User: The target is a biotin/lipoyl attachment domain-containing protein from unclassified Candidatus Arthromitus, possibly just one domain of it.

Target sequence: MKVYRIKVNGKVYEVEVELVENKDGNLTETPNKESHVPNVIERDKSEGNGENVKAPMQGSILSIKVSKGDRVLKGDTLLVLEAMKMENEILAPVSGMVSDIFVSEGKSVNNEDVLLVIS

Starting 90-residue minibinder: SINAEITPDMSAKEIARKLKKALKKMPGKIPGSLKIEFQYLAIEMLLLDDEVEKEKDKKKKKKLEKELYRVLGRVMKVFIAMVEANEASN

Here is the predicted structure of the unmutated complex.
Amino acid sequence: MKVYRIKVNGKVYEVEVELVENKDGNLTETPNKESHVPNVIERDKSEGNGENVKAPMQGSILSIKVSKGDRVLKGDTLLVLEAMKMENEILAPVSGMVSDIFVSEGKSVNNEDVLLVIS
Amino acid sequence: SINAEITPDMSAKEIARKLKKALKKMPGKIPGSLKIEFQYLAIEMLLLDDEVEKEKDKKKKKKLEKELYRVLGRVMKVFIAMVEANEASN
């Protein structure tokens, strides 16, 4: 079980993965991803706060790719987090404007620390 | 041409680096939702890999390894979806 491959322009793919037994919760699906534009949701949850972008793990801010006032699209790179000797791009979860940035390059962050706000 | 060959003897970090490098070479438009899903899954994969390395209890380590394989499979499936989106965007 375990033939990976993938490849790409020569195509291929394969993959495999043996799923033997269930595990304790699968964190691969997020229950919510902005399917509709319910402006009411923003007001109901945290009026005036916008979307908080949080650190997914402990690490250090290697570089920040945006500035306060910048407009971003969903999937744009906001900053690069160095964790476990690896550069991890942190992407915009929604489109909007960067209203606040709470971190600076070189700063250490913990899991769940708010890095910036998109509104 | 882009080559992202992944084999079972590669570490999670090596796999993540290789897939990320291949993504940088894709000129087409990939939906932001797929990019975000890939990033979350890759991070989860790396966190699980770290937990496996630190875990001393054989039973717990085995459970973590199974979960790591499961997430790795998801990472590869999302990556393939991104490859196809890249090609479809021409």

Where is the site?

Model: It spans the target's N-terminal stretch, including Tyr4, Ile6 and Val8, and a patch around its Met57, Met84 and Met86. All structures and outcomes here are computed predictions and may not reflect real binding.

User: Binder Ile2 touches target Val8 and hydrogen-bonds to Asn9; binder Leu19 and Lys66 make only glancing contact. True or false: Ile2Met/Leu19Gln/Lys66Arg changes binding very little.

Model: False; predicted binding deteriorates. The binder shifts, its Arg66 meets target Leu19, and its Met2 and Gln19 hold nothing steadily. Losing the N-terminal anchor may be responsible.

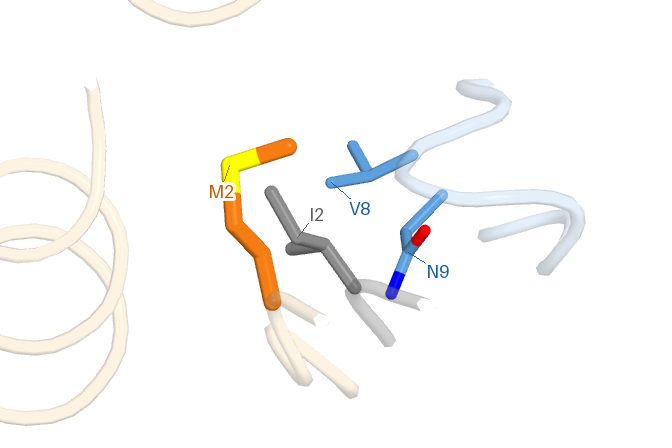
Ile2Met, with the old side chain gray, the new one orange, and target Val8 and Asn9 blue. Each close-up shows one of several predicted models, with close polar atoms joined by dashes; a bond that most other predictions lack is treated as absent in the text.

User: Binder Ala4 and Ile6 pair backbones with target Lys7 and Arg5; binder Glu44 has no steady partner. Is Ala4Asp/Ile6Asp/Glu44Tyr worth it?

Model: Probably not; binding is predicted to fall. The binder moves and both pairings vanish. Aspartates likely suit this rather hydrophobic stretch poorly.

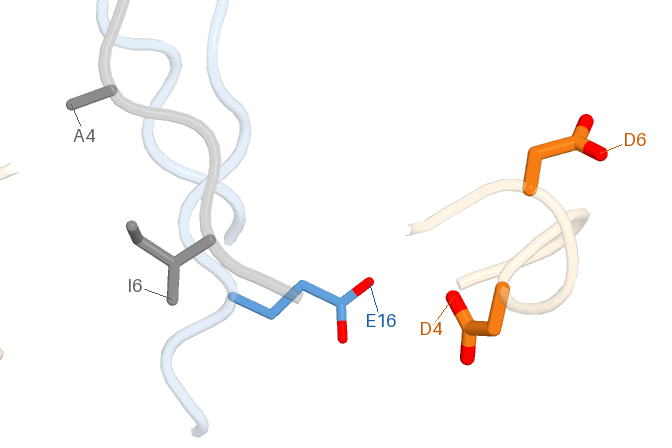
Ala4Asp/Ile6Asp with target Glu16, the old binder overlaid on the new pose.

User: Binder Gly32 grazes target Lys74 and Gly75; binder Leu41 makes no lasting contact. Where does Gly32Phe/Leu41Arg stand relative to the working design?

Model: Far behind in predicted binding, with no reliable placement. Phenylalanine might crowd the target, or arginine might disturb helix 2.

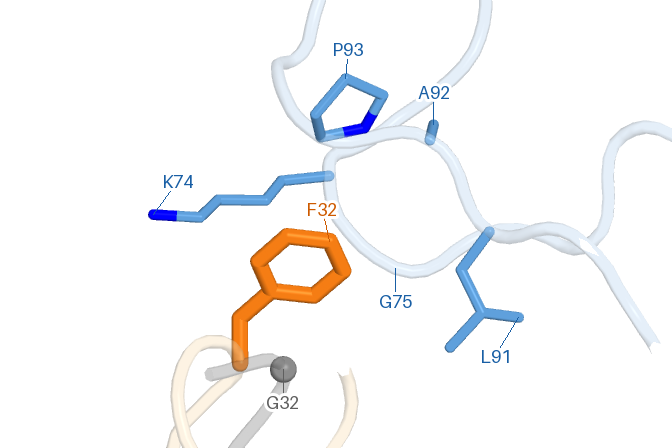
Gly32Phe with target Lys74, Gly75 and Leu91.

User: In helix 3, Met76 rests against target Tyr4, Ile6 and Val15, while binder Arg74 is unengaged. Is Arg74Met/Met76Arg worth pursuing?

Model: No, it is predicted to bind worse. The binder shifts and Arg76 retains only target Val15, suggesting that charge fits this hydrophobic patch badly.

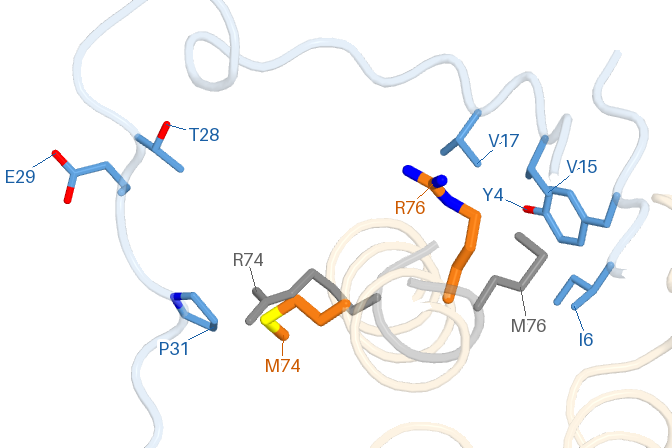
Arg74Met/Met76Arg with target Tyr4, Ile6 and Val15.

User: Binder Lys20 hydrogen-bonds to target Asn88 and the Glu87 backbone; binder Leu72 touches target Tyr4. Is Lys20Glu/Leu72Val an improvement?

Model: No, a large predicted step backward, without a dependable pose. Glutamate cannot donate lysine's hydrogen bonds, and valine may fall short of target Tyr4.

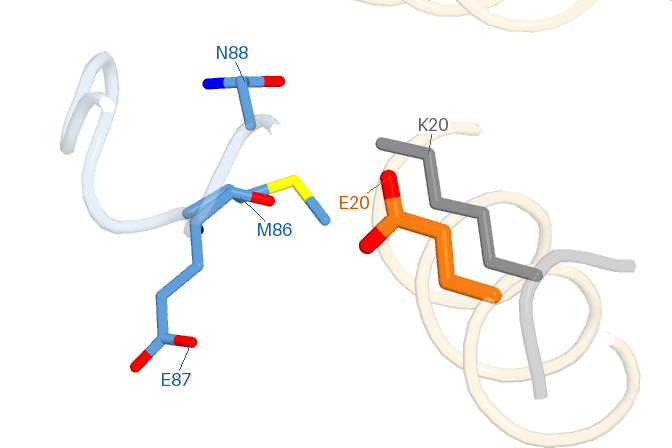
Lys20Glu with target Met86, Glu87 and Asn88.

User: Binder Ile2 meets target Val8 and Asn9, binder Phe79 covers target Ile6 and Val8, and binder Leu41 is unengaged. Would Ile2Val/Leu41Tyr/Phe79Tyr mature affinity?

Model: No, modelled affinity erodes. The placement is uncertain, so burial of tyrosine's hydroxyl at position 79 is only a possible cause.

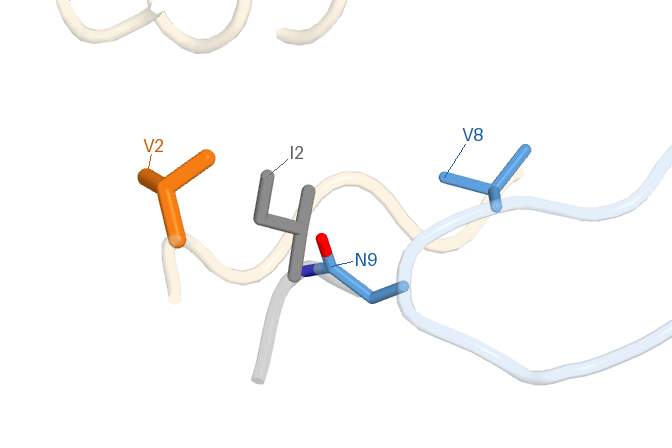
Ile2Val with target Val8 and Asn9.

User: Binder Ile6 touches target Tyr4 and Ile6 and pairs with Arg5; binder Lys20 bonds to target Glu87 and Asn88. True or false: Ile6Val/Lys20Arg changes binding very little.

Model: False; predicted binding improves, and this candidate becomes the working design. Both positions keep their partners, so the contacts don't explain the gain.

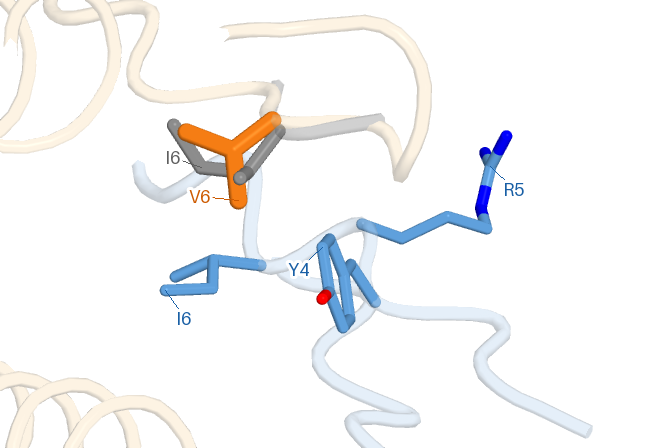
Ile6Val with target Tyr4, Arg5 and Ile6, the old binder overlaid on the new pose.

User: Binder Ala4 pairs with target Lys7, binder Thr7 brushes target Val3 and Tyr4, and binder Glu44 is unengaged. Is Ala4Leu/Thr7Trp/Glu44Ile worth it?

Model: Probably not; binding is predicted to fall sharply. Ile44 reaches target Val37, but the binder shifts, losing hydrogen bonds to target Lys7 and Asn9. Added bulk may dislodge its N-terminal loop.

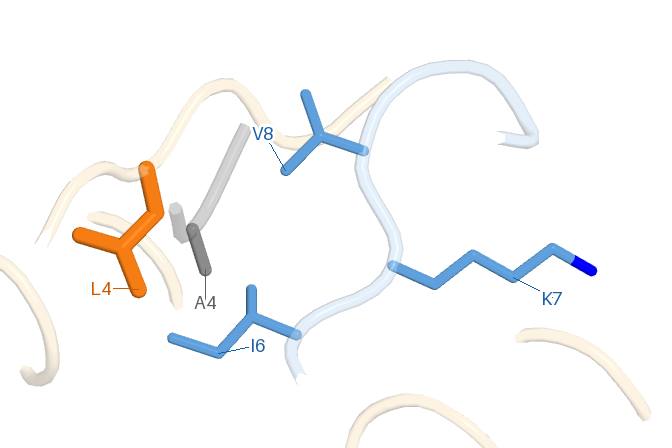
Ala4Leu with target Ile6, Lys7 and Val8.

User: Binder Ser1 touches target Asn9, and binder Leu46 lies against target Met84 and Met86. Where does Ser1Thr/Leu46Glu stand?

Model: Far behind the working design in the predictions, with no trustworthy pose. Placing a carboxylate against two methionines is the likelier problem.

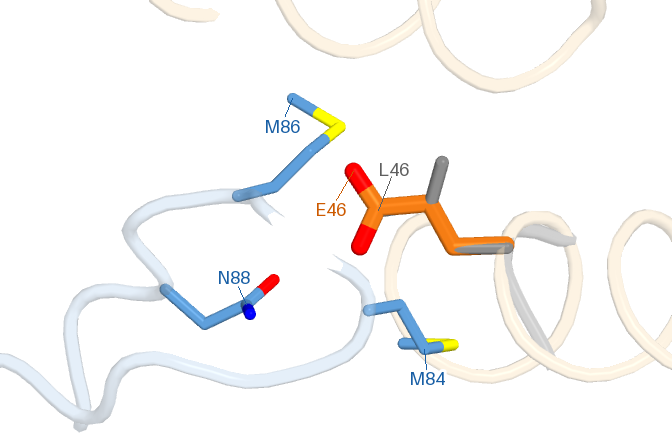
Leu46Glu overlaid on the earlier pose, with target Met84, Met86 and Asn88.

User: Binder Ile36 contacts target Lys74, Gly75, Leu91 and Pro93; binder Lys66 now touches target Val20 and salt-bridges to Glu21. Is Ile36Val/Lys66Arg worth pursuing?

Model: Yes, it is predicted to bind better, and both edits carry forward. Val36 keeps only target Lys74, Arg66 skims target Leu19, and binder Tyr40 gains target Val40. These mostly sparser contacts leave the gain unexplained.

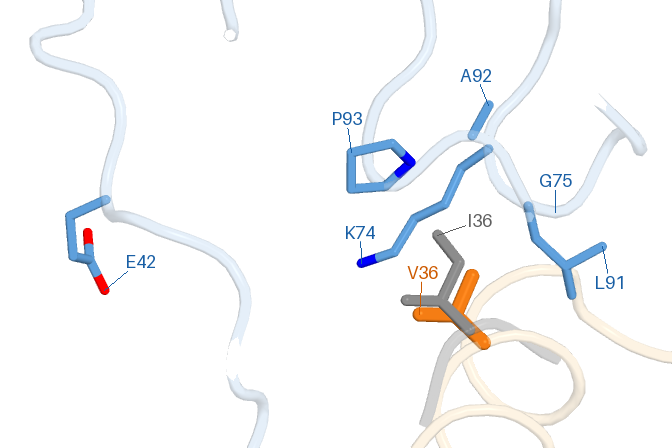
Ile36Val with target Lys74, Gly75, Leu91 and Pro93.

User: Binder Val6 touches target Tyr4 and Ile6, binder Leu19 grazes the latter, and binder Arg17 meets target Met86. Is Val6Ile/Arg17Met/Leu19Ala an improvement?

Model: No, predicted binding is on par, so the working design stays. Binder Ile6 keeps target Tyr4 and its backbone pairing, and Met17 keeps target Met86, which may suffice.

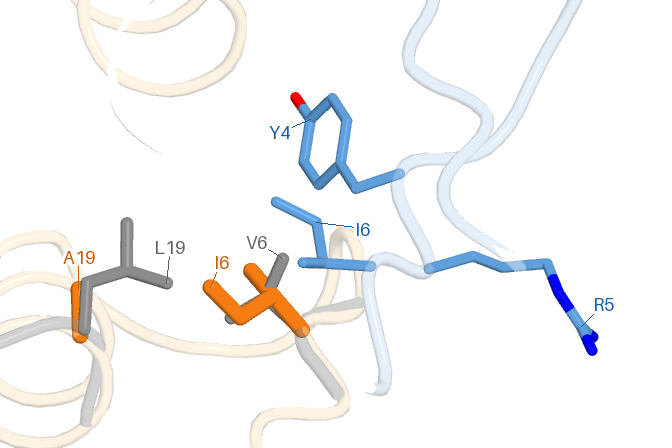
Val6Ile/Leu19Ala with target Tyr4, Arg5 and Ile6.

User: Binder Gln39 hydrogen-bonds to the target's Glu89 backbone and touches its Leu91. Binder Tyr40 meets target Val40, and binder Gly73 brushes target Val15 and Val17. Would Gln39Asn/Tyr40Asn/Gly73Glu mature affinity?

Model: Yes, computed affinity rises, and all three join the working design. Asn39 preserves the hydrogen bond, Asn40 disengages, and Glu73 settles against target Val17. That added packing may help, though no edit is isolated.

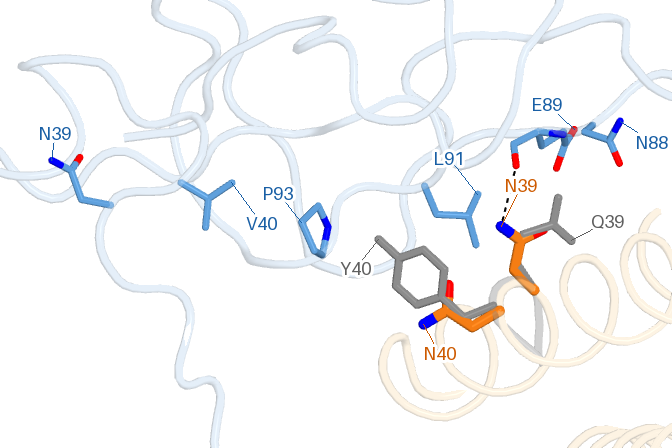
Gln39Asn/Tyr40Asn with target Val40, Glu89 and Leu91.

User: Binder Asn39 holds that hydrogen bond, and binder Ile43 sits on target Pro56 and Met57. True or false: Asn39Met/Ile43Phe changes binding very little.

Model: False; predicted binding deteriorates greatly. Phe43 additionally reaches target Asn88 and Ile90, but Met39 loses the bond. That loss or aromatic crowding could outweigh the extra contact.

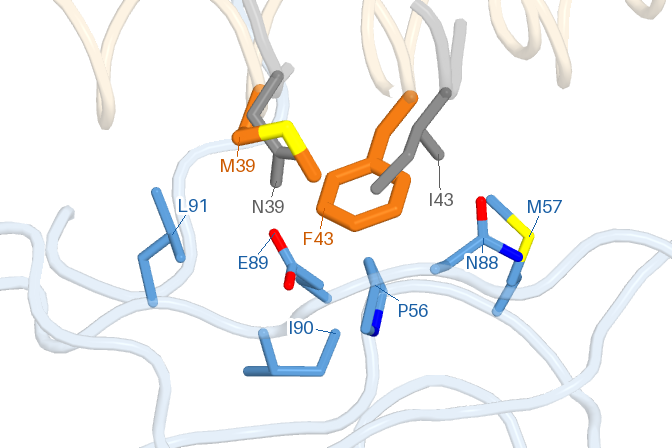
Asn39Met/Ile43Phe with target Pro56, Met57, Glu89 and Leu91.

User: Binder Ile43 and Leu46 together cover target Pro56, Met57, Met84 and Met86. Is Ile43Arg/Leu46Lys worth it?

Model: Probably not; a steep fall in binding is predicted. No reliable pose emerges, plausibly because burying two charges on a nonpolar surface is costly.

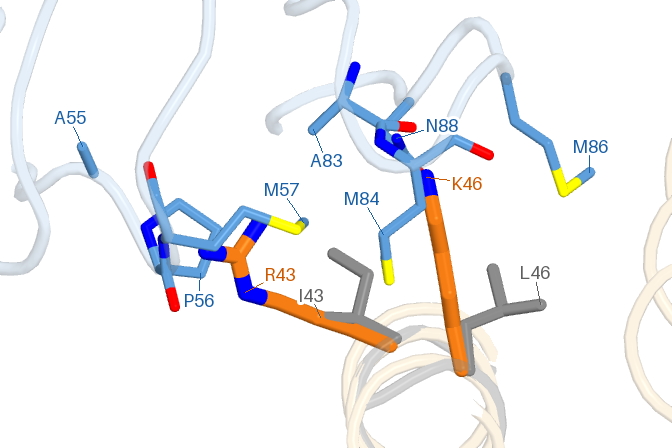
Ile43Arg/Leu46Lys overlaid on the earlier pose, with target Pro56, Met57, Met84 and Met86.

User: Binder Lys13 lies along target Met84 and Met86; binder Lys35 skims target Gly75 and Leu91. Where does Lys13Glu/Lys35Glu stand?

Model: Behind the working design in predicted binding. Glu13 keeps only target Met86, while Glu35 stays peripheral. The acidic target may disfavor added negative charge.

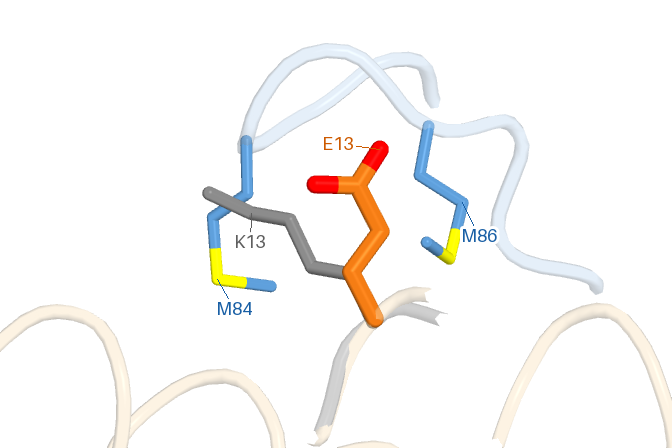
Lys13Glu with target Met84 and Met86.

User: Binder Lys13 touches those methionines, and binder Lys24 grazes target Glu89. Is Lys13Gln/Lys24Arg worth pursuing?

Model: Not for binding; it is predicted to be about unchanged, and neither edit is kept. Arg24 disengages and Gln13 also loses target Met84, suggesting that this lost contact alone doesn't explain the previous candidate.

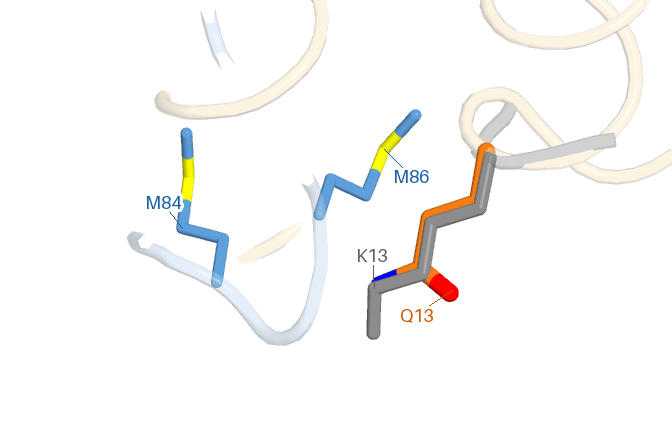
Lys13Gln with target Met84 and Met86.

User: Binder Val36 touches target Lys74, and binder Ile43 meets target Pro56 and Met57. Is Val36Ile/Ile43Met an improvement?

Model: No, a predicted step backward. Ile36 regains target Gly75 and Leu91, and Met43 adds target Asn88. Helix 2 may simply seat better with compact side chains.

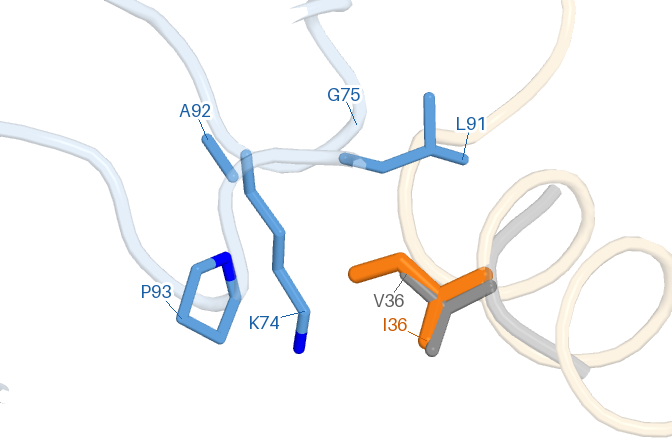
Val36Ile with target Lys74, Gly75 and Leu91.

User: Which design is best overall?

Model: The one carrying Ile6Val/Lys20Arg/Ile36Val/Gln39Asn/Tyr40Asn/Lys66Arg/Gly73Glu. It is predicted to bind far better than the start, with a confidently modelled interface.

Final sequence: SINAEVTPDMSAKEIARKLRKALKKMPGKIPGSLKVEFNNLAIEMLLLDDEVEKEKDKKKKKKLERELYRVLERVMKVFIAMVEANEASN

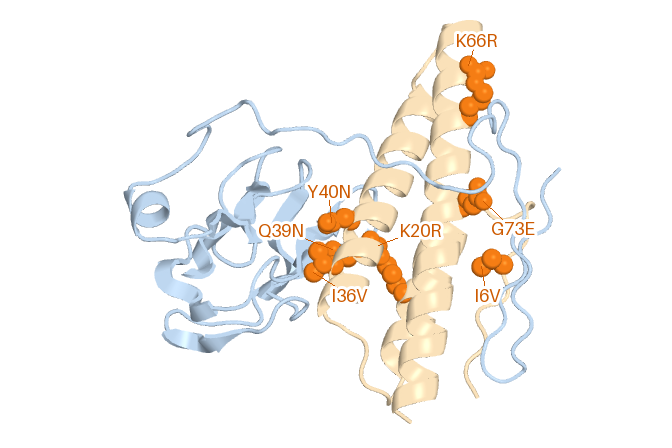
The final complex, target pale blue and binder pale orange, with side chains changed from the start as orange spheres.

User: What does this target want from a binder?

Model: The predictions favor an N-terminal loop whose Ile2, Ala4 and Val6 (or isoleucine) pair backbones with target Asn9, Lys7 and Arg5. Hydrophobic binder Leu72, Met76 and Phe79 cover target Tyr4, Ile6 and Val8, while aliphatic binder Ile43 and Leu46 cover the methionine patch. They also favor hydrogen-bond donors at binder positions 20 and 39, facing target Glu87 to Glu89, and probably a compact valine at 36.

They disfavor charge at binder positions 43, 46 and 76, acidic or bulky additions to the loop, and swapping interface lysines for glutamate. More contact is not always better, and because the edits come in groups, each single-position preference remains an inference.